Substitutions in a minibinder against an Auritidibacter cold-shock protein

The starting design was a helical minibinder of 72 residues that laid its second and third helices across the β-strands of its target, a cold-shock protein from Auritidibacter. All structures and binding effects described here were predicted by computation, not measured.

Target sequence: MPTGKVKFYDAEKGFGFIRTDDGQDIHLPSSALPAEVNKVRAGTRVEFGLAESRRGPQALSVQFLEKTPSVVKNTRPHAHDMASVVDDLIRLLDHASTELRKGKYPSSHQAQRIAQVMRRVADDFDA

Starting binder: SGGEEEEEEEARALRRLKRVLERKLRRVRASGSPAALRRLLDEVMDRIQDPDLSPSQKPWLLDFFMEVFDMQ

Predicted complex (target, then binder):
Amino acid sequence: MPTGKVKFYDAEKGFGFIRTDDGQDIHLPSSALPAEVNKVRAGTRVEFGLAESRRGPQALSVQFLEKTPSVVKNTRPHAHDMASVVDDLIRLLDHASTELRKGKYPSSHQAQRIAQVMRRVADDFDA
Amino acid sequence: SGGEEEEEEEARALRRLKRVLERKLRRVRASGSPAALRRLLDEVMDRIQDPDLSPSQKPWLLDFFMEVFDMQ
């Protein structure tokens, strides 16, 4: 996969450019950036795919190779810490499944906790 | 009165910037030179990255960059 550095990105215009390691300038549309990213520092190192566009090749599925993007994402936990969180989710889901089979949804608070833990796990796997 | 002078000065600076870059673009178009086009793109890229770039100039520079990029 190609790598390079972001030359600039402007969220209001919805585009920027990447300078590849071999010196090409590649169009960076807003759709190529991860969700929730609205600012990218010039010089940020990236790995990306290429897609065809009416303007020629453009960046696709940009991944940041450095840890300080403009929107902070959670770092991935160590595996044993992640296992603890996953075990907690399994216990919550087991209880919810049992109650659902009896025709009962979790309470509003229980449902919110399940959703919160599910989002945390998803974010951590995506980190 | 200070706010109006600053707005007028920014407008003059923007008009100057437009005049300079549009003239360079006309020369690039007349030459047909891929190297001249690349140099203009690099210049505009550098201006966009300037940390002191005026907020009033940036939207126009971004549009101008894409216009020149699309000539490739």

In the middle of the interface, binder residues M45, I48, L62, F65, M66 and F69 covered an aromatic patch formed by target F8, F15 and F17. Salt bridges ringed this patch, joining binder D42, K58, D63 and D70 to target R19, D10, K13 and R55, respectively. Each candidate was made by substitution in the parent sequence, meaning the best binder design up to that point.

1. D70Q changed a residue in the loop after helix 3, where the aspartate formed a salt bridge with target R55. The substitution was predicted to be advantageous and entered the parent sequence. The glutamine rested against R55 without the charge pairing, while binder M45 lost contact with target F17 and binder M66 with R55. A longer side chain may have suited this spot, but the contacts did not clearly explain the gain.

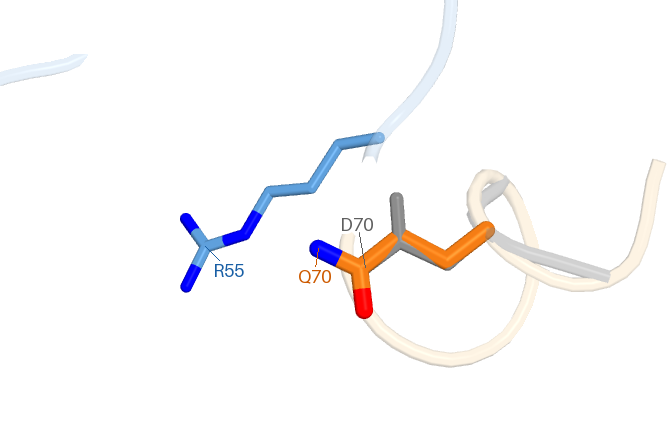
D70Q beside target R55, with the old binder laid onto the new pose, the old side chain in gray, the new one in orange and the target residue in blue. These views use one predicted model apiece and draw its polar contacts as dashes; the text counts only contacts that most of the models share.

2. E10V, Q49L, D63V and F69M came together. Binder E10, in helix 1, had no lasting partner; Q49 hydrogen-bonded to the backbone of target K7, D63 paired with target K13, and F69 lay against target F17. By the model, this candidate was less likely to bind, and it was dropped. It sat differently, with L49 against target R120, V63 against target V85, and M69 among target L92, Q110, R113 and I114. Trading polar side chains for hydrophobic ones may have removed interactions that specified the original site.

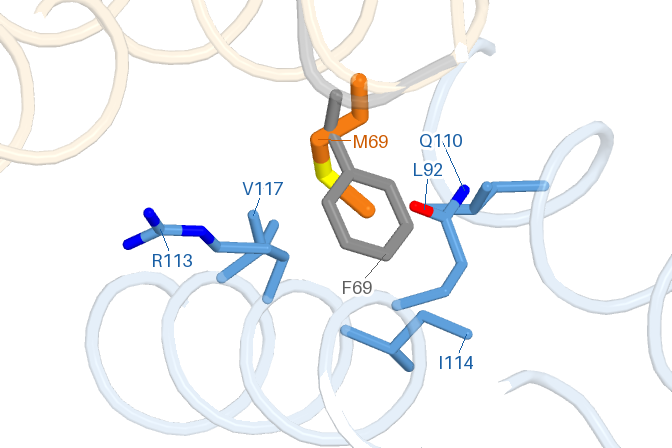
F69M with target L92, Q110, R113, I114 and V117, the old binder laid onto the new pose.

3. This candidate combined E6L, M45P, D52Y and D63F. Binder E6 and D52 made no consistent target contact, whereas M45 lay against target K7 and F8 and D63 paired with target K13. The set was predicted to be severely damaging, and no reliable pose emerged. Proline within helix 2 was a plausible cause, since it cannot donate a backbone hydrogen bond, but its effect was not isolated.

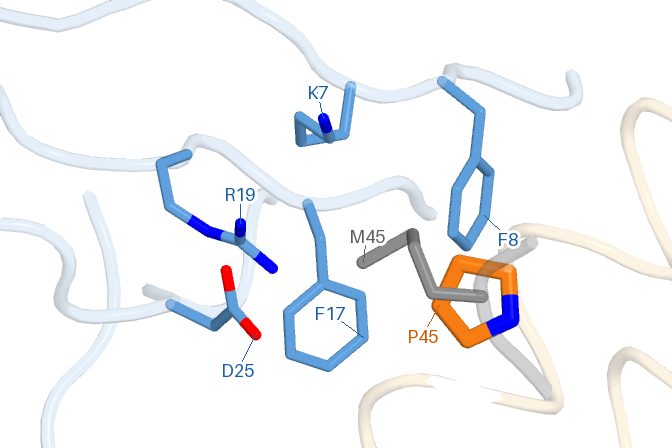
M45P laid onto the earlier pose, near target K7, F8 and F17.

4. D63E lengthened the helix 3 acid that formed a salt bridge with target K13. The substitution was predicted to be damaging, so the aspartate stayed. Glutamate kept the bridge and also leaned against the lysine, so lost contacts could not account for the result. One possibility was the cost of ordering a more flexible side chain for the same charge pair.

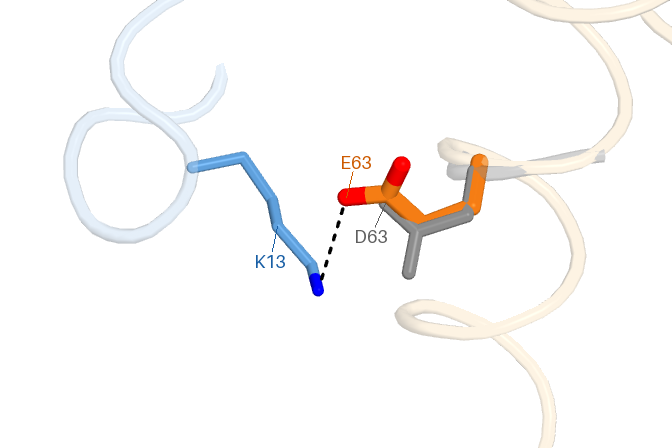
D63E beside target K13.

5. L41M, M45Y, L62S and F65P altered both interface helices. Binder L41 had no regular partner, M45 touched target K7 and F8, L62 lay among target F8, D10, K13 and F15, and F65 rested on target F17. The model rated this candidate more likely to bind, and it became the parent sequence. Y45 stretched across target K7, F8, F17 and D25 and hydrogen-bonded to D25, while S62 hydrogen-bonded to target D10. P65 sat against target F8 and F17, and M41 grazed target R19 and D25. Elsewhere, binder R38 reached target R19, binder D42 gained a bridge to target K7, and binder K58 lost its bridge to target D10. A larger residue on helix 2 and smaller ones on helix 3 may have fitted the sheet better together.

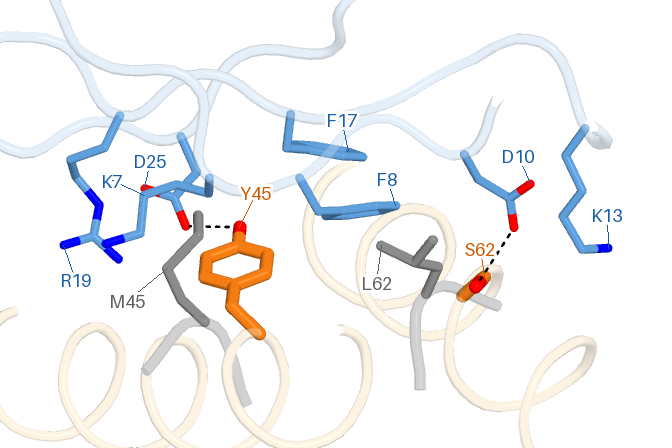
M45Y and L62S with target K7, F8, D10, K13, F17, R19 and D25.

6. Y45F, Q49M, D52E and P59A were introduced together. Binder Y45 covered the aromatic patch and bonded to target D25, Q49 bonded to the backbone of target K7, and D52 and P59 brushed target H109 and K13, respectively. The candidate was much less likely to bind, by the model, and could not be placed with confidence. Phenylalanine and methionine lack the groups that made those hydrogen bonds, which offered a reasonable explanation without singling out either.

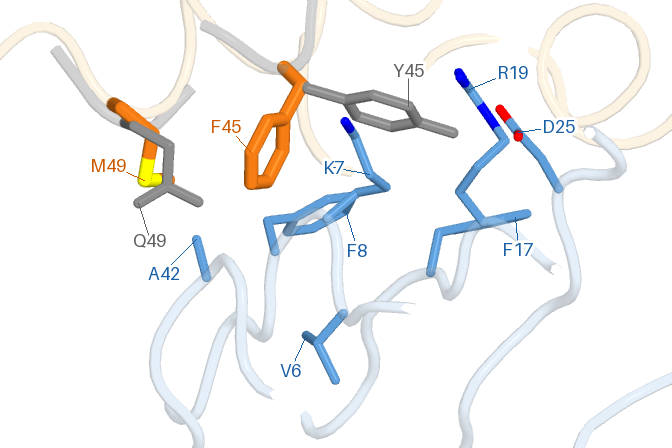
Y45F and Q49M laid onto the earlier pose, near target K7, F8, F17 and D25.

7. This candidate carried D42Y, P59K, F69L and Q70F. Binder D42 bridged target K7 and R19, P59 grazed target K13, F69 lay on target F17 and D25, and Q70 touched target R55. The combination was predicted to be strongly damaging, with no dependable pose. Removing an acid from between two basic residues and placing a lysine near another could both have been unfavorable, though the other changes may have contributed.

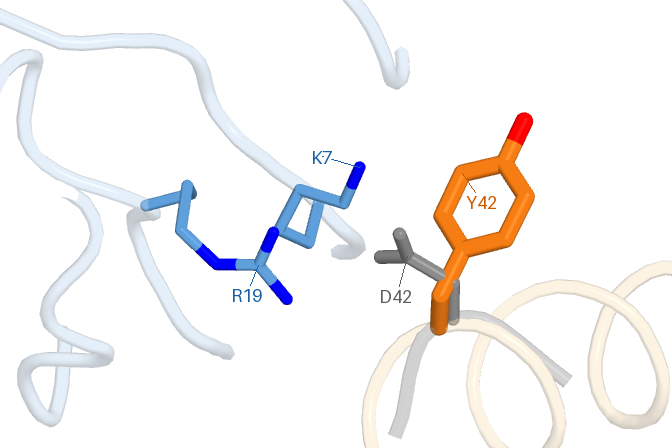
D42Y laid onto the earlier pose, beside target K7 and R19.

8. Y45M restored the original methionine in place of the tyrosine that contacted target K7, F8, F17 and D25. This reversion was predicted to be highly damaging, and the binder's placement became uncertain. The tyrosine therefore mattered in its own right, probably through its ring and its hydrogen bond to D25. Methionine had served earlier, so the dependence may have arisen once binder L62 and F65 had given way to smaller residues.

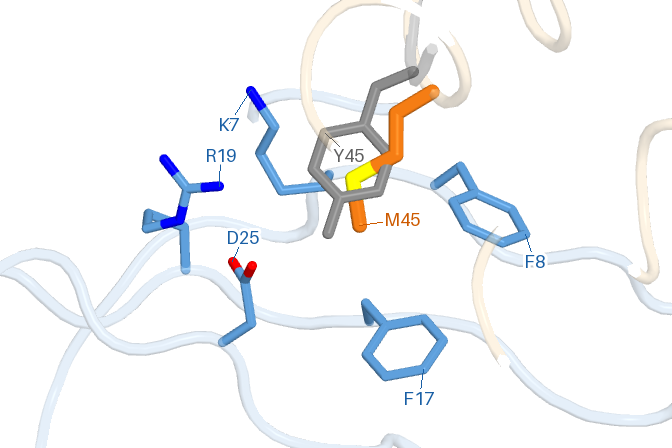
Y45M with target K7, F8, F17, R19 and D25.

9. D52I changed the loop between helices 2 and 3, where the aspartate only skimmed target H109. By the model, the candidate was far less likely to bind. The isoleucine found no steady partner and the pose shifted, with binder F69 losing target D25 and gaining target R55. So faint an original contact hardly explained the penalty; a β-branched side chain may instead have disturbed the loop.

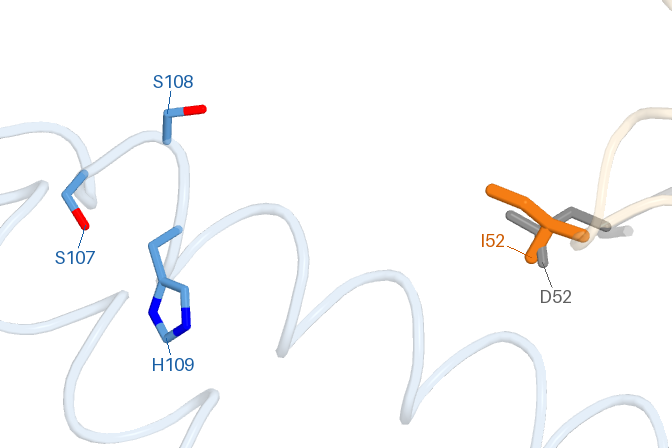
D52I near target S107, S108 and H109.

10. Y45D put a short acid in place of the tyrosine that spanned target K7, F8 and F17 and bonded to target D25. The substitution was predicted to be severely damaging and gave no trustworthy pose. Aspartate probably left the phenylalanines uncovered while bringing a like charge toward D25.

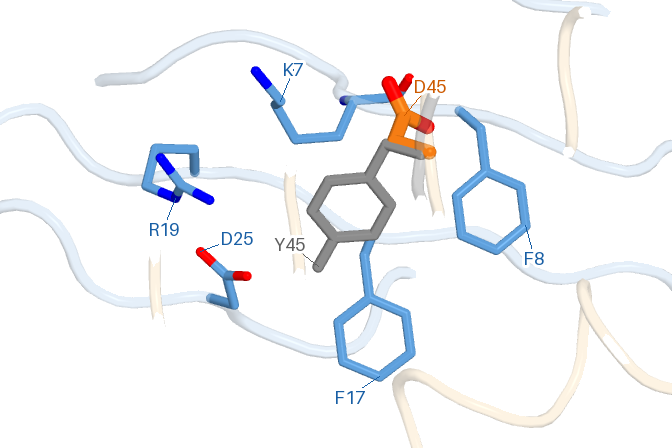
Y45D laid onto the earlier pose, near target K7, F8, F17 and D25.

11. D52Y, this time alone, replaced the loop aspartate that brushed target H109. It was predicted to be tolerated, with essentially no change, and the parent sequence was kept. The tyrosine made glancing contact with target D88 and R113, while binder Q49 traded its hydrogen bond to target K7 for contact with target A42. Position 52 thus appeared not to need a charge, which pointed to shape as the trouble with isoleucine.

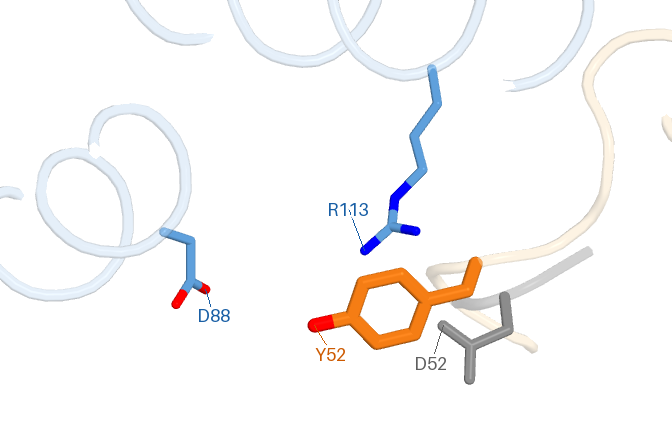
D52Y with target D88 and R113, the old binder laid onto the new pose.

12. Q49N shortened the helix 2 amide that hydrogen-bonded to the backbone of target K7. The substitution was predicted to be advantageous and was carried into the parent sequence. Asparagine kept that bond, and binder S62 now packed against target D10 as well as bonding to it. The shorter side chain may have made the same link with less flexibility, allowing a closer fit.

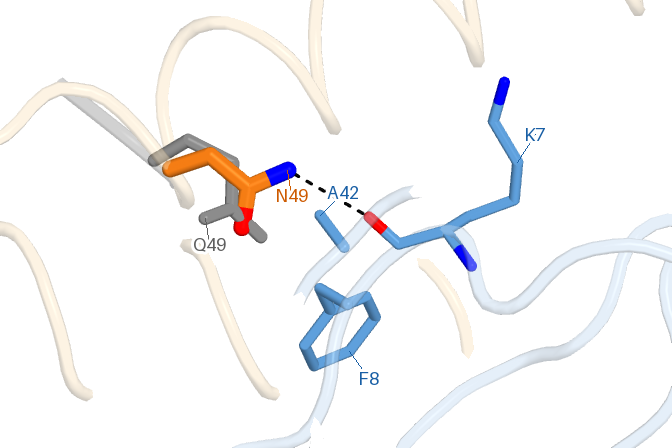
Q49N with target K7, F8 and A42.

13. R38E reversed the charge of a helix 2 residue that lay against target R19 and G23. The model judged this candidate much less likely to bind and found no convincing pose. Glutamate might have been expected to pair with R19, but target D21, D22 and D25 and binder D42 probably made the neighborhood acidic. Repulsion, or loss of the long arginine's packing, could have been responsible.

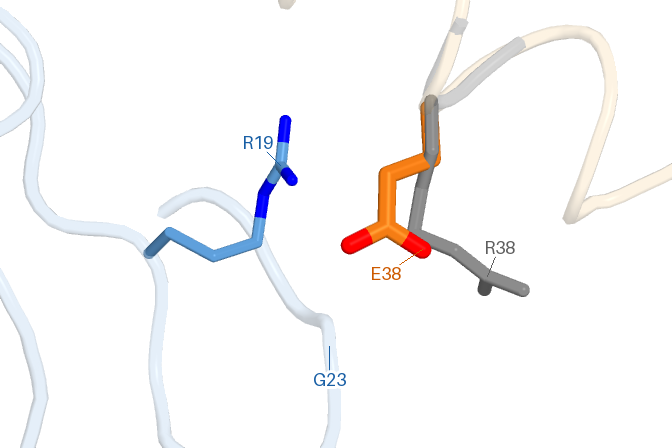
R38E laid onto the earlier pose, beside target R19 and G23.

14. D42N, Y45Q, I48V and P59Y were combined. Binder D42 paired with target K7 and R19, Y45 linked the aromatic patch to target D25, I48 touched target F8, and P59 made a backbone hydrogen bond to target K13. The set was predicted to be strongly damaging, leaving the pose unresolved. Losing charge pairing and hydrophobic cover along helix 2 at once was a likely reason, although the separate effects were unknown.

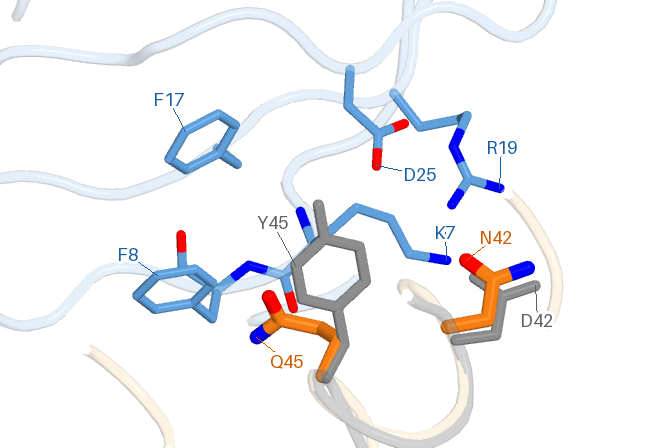
Y45Q and D42N laid onto the earlier pose, near target K7, F8, F17, R19 and D25.

15. Q70L replaced a glutamine that by now made only light contact with target R55. The candidate was about as likely to bind as the parent sequence, by the model, and was not adopted. Leucine lay against R55, and binder F69 exchanged target D25 for target H27, R55 and G56. These rearrangements at the rim apparently balanced out.

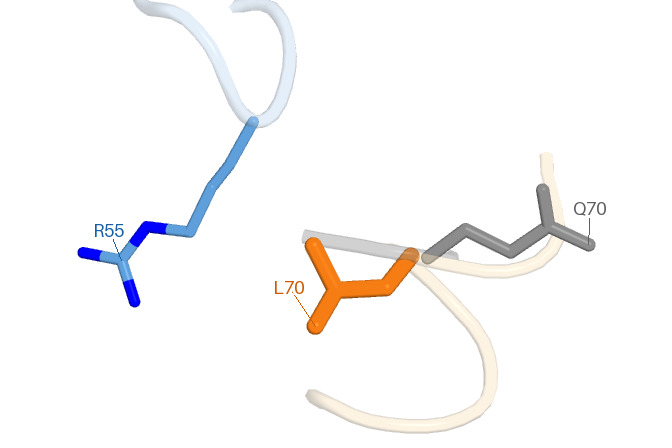
Q70L beside target R55.

16. Q70E placed an acid at the same position, where glutamine grazed target R55. It was predicted to be tolerated, with no real gain, so glutamine remained. Glutamate formed a salt bridge with R55, and binder F69 again left target D25 for target H27 and R55. The bridge seemed to be worth little, perhaps because water competes well for charges at the edge of an interface.

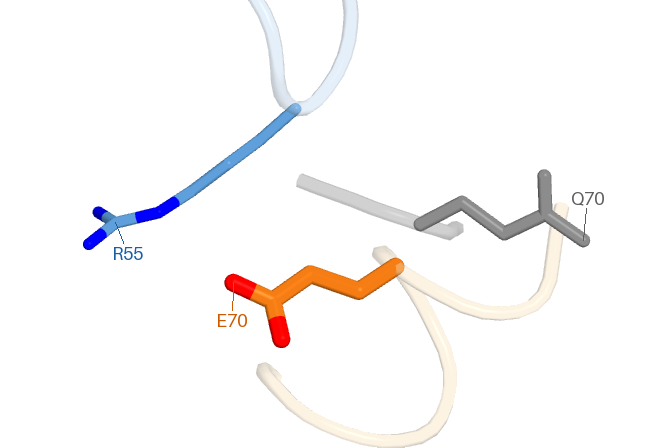
Q70E beside target R55.

The best design overall was candidate 12, which carried L41M, M45Y, Q49N, L62S, F65P and D70Q. By the model, it was far more likely to bind than the starting design, and its interface was predicted with confidence.

Final binder: SGGEEEEEEEARALRRLKRVLERKLRRVRASGSPAALRRLMDEVYDRINDPDLSPSQKPWLSDFPMEVFQMQ

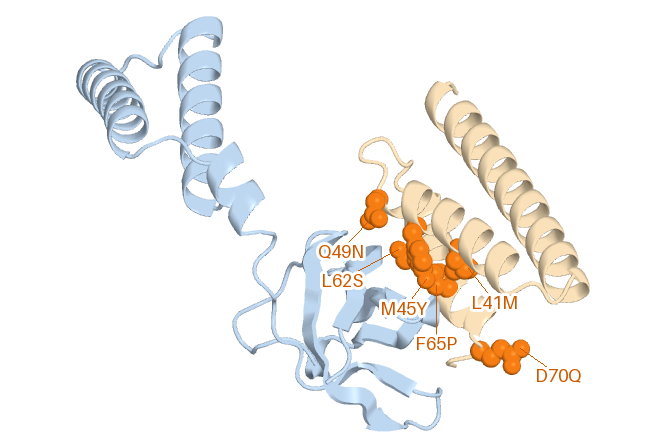
The whole final complex, with the target in pale blue, the binder in pale orange and the side chains that differ from the start as orange spheres.

The predictions favored a binder that covered target F8, F15 and F17 with nonpolar side chains, supplied here by I48, P65, M66, F69 and M71 together with the ring of Y45. Tyrosine at binder position 45 was the clearest preference, offering both aromatic packing and a hydrogen bond to target D25. Around that core, the model favored short polar residues: N49 for the backbone of target K7, and D63 for target K13. Binder D42, between target K7 and R19, and S62, facing target D10, fitted the same pattern, although neither was tested alone. Arginine was strongly preferred to glutamate at binder position 38, while position 70 accepted glutamine, leucine or glutamate about equally.

In this setting, the predictions argued against methionine or aspartate at binder position 45, an acid at 38, a longer acid at 63 and isoleucine at loop position 52. Combinations that replaced the polar residues at 42, 49 or 63 with hydrophobic ones also fared poorly, so the favored binder kept a hydrophobic center framed by well-matched polar partners.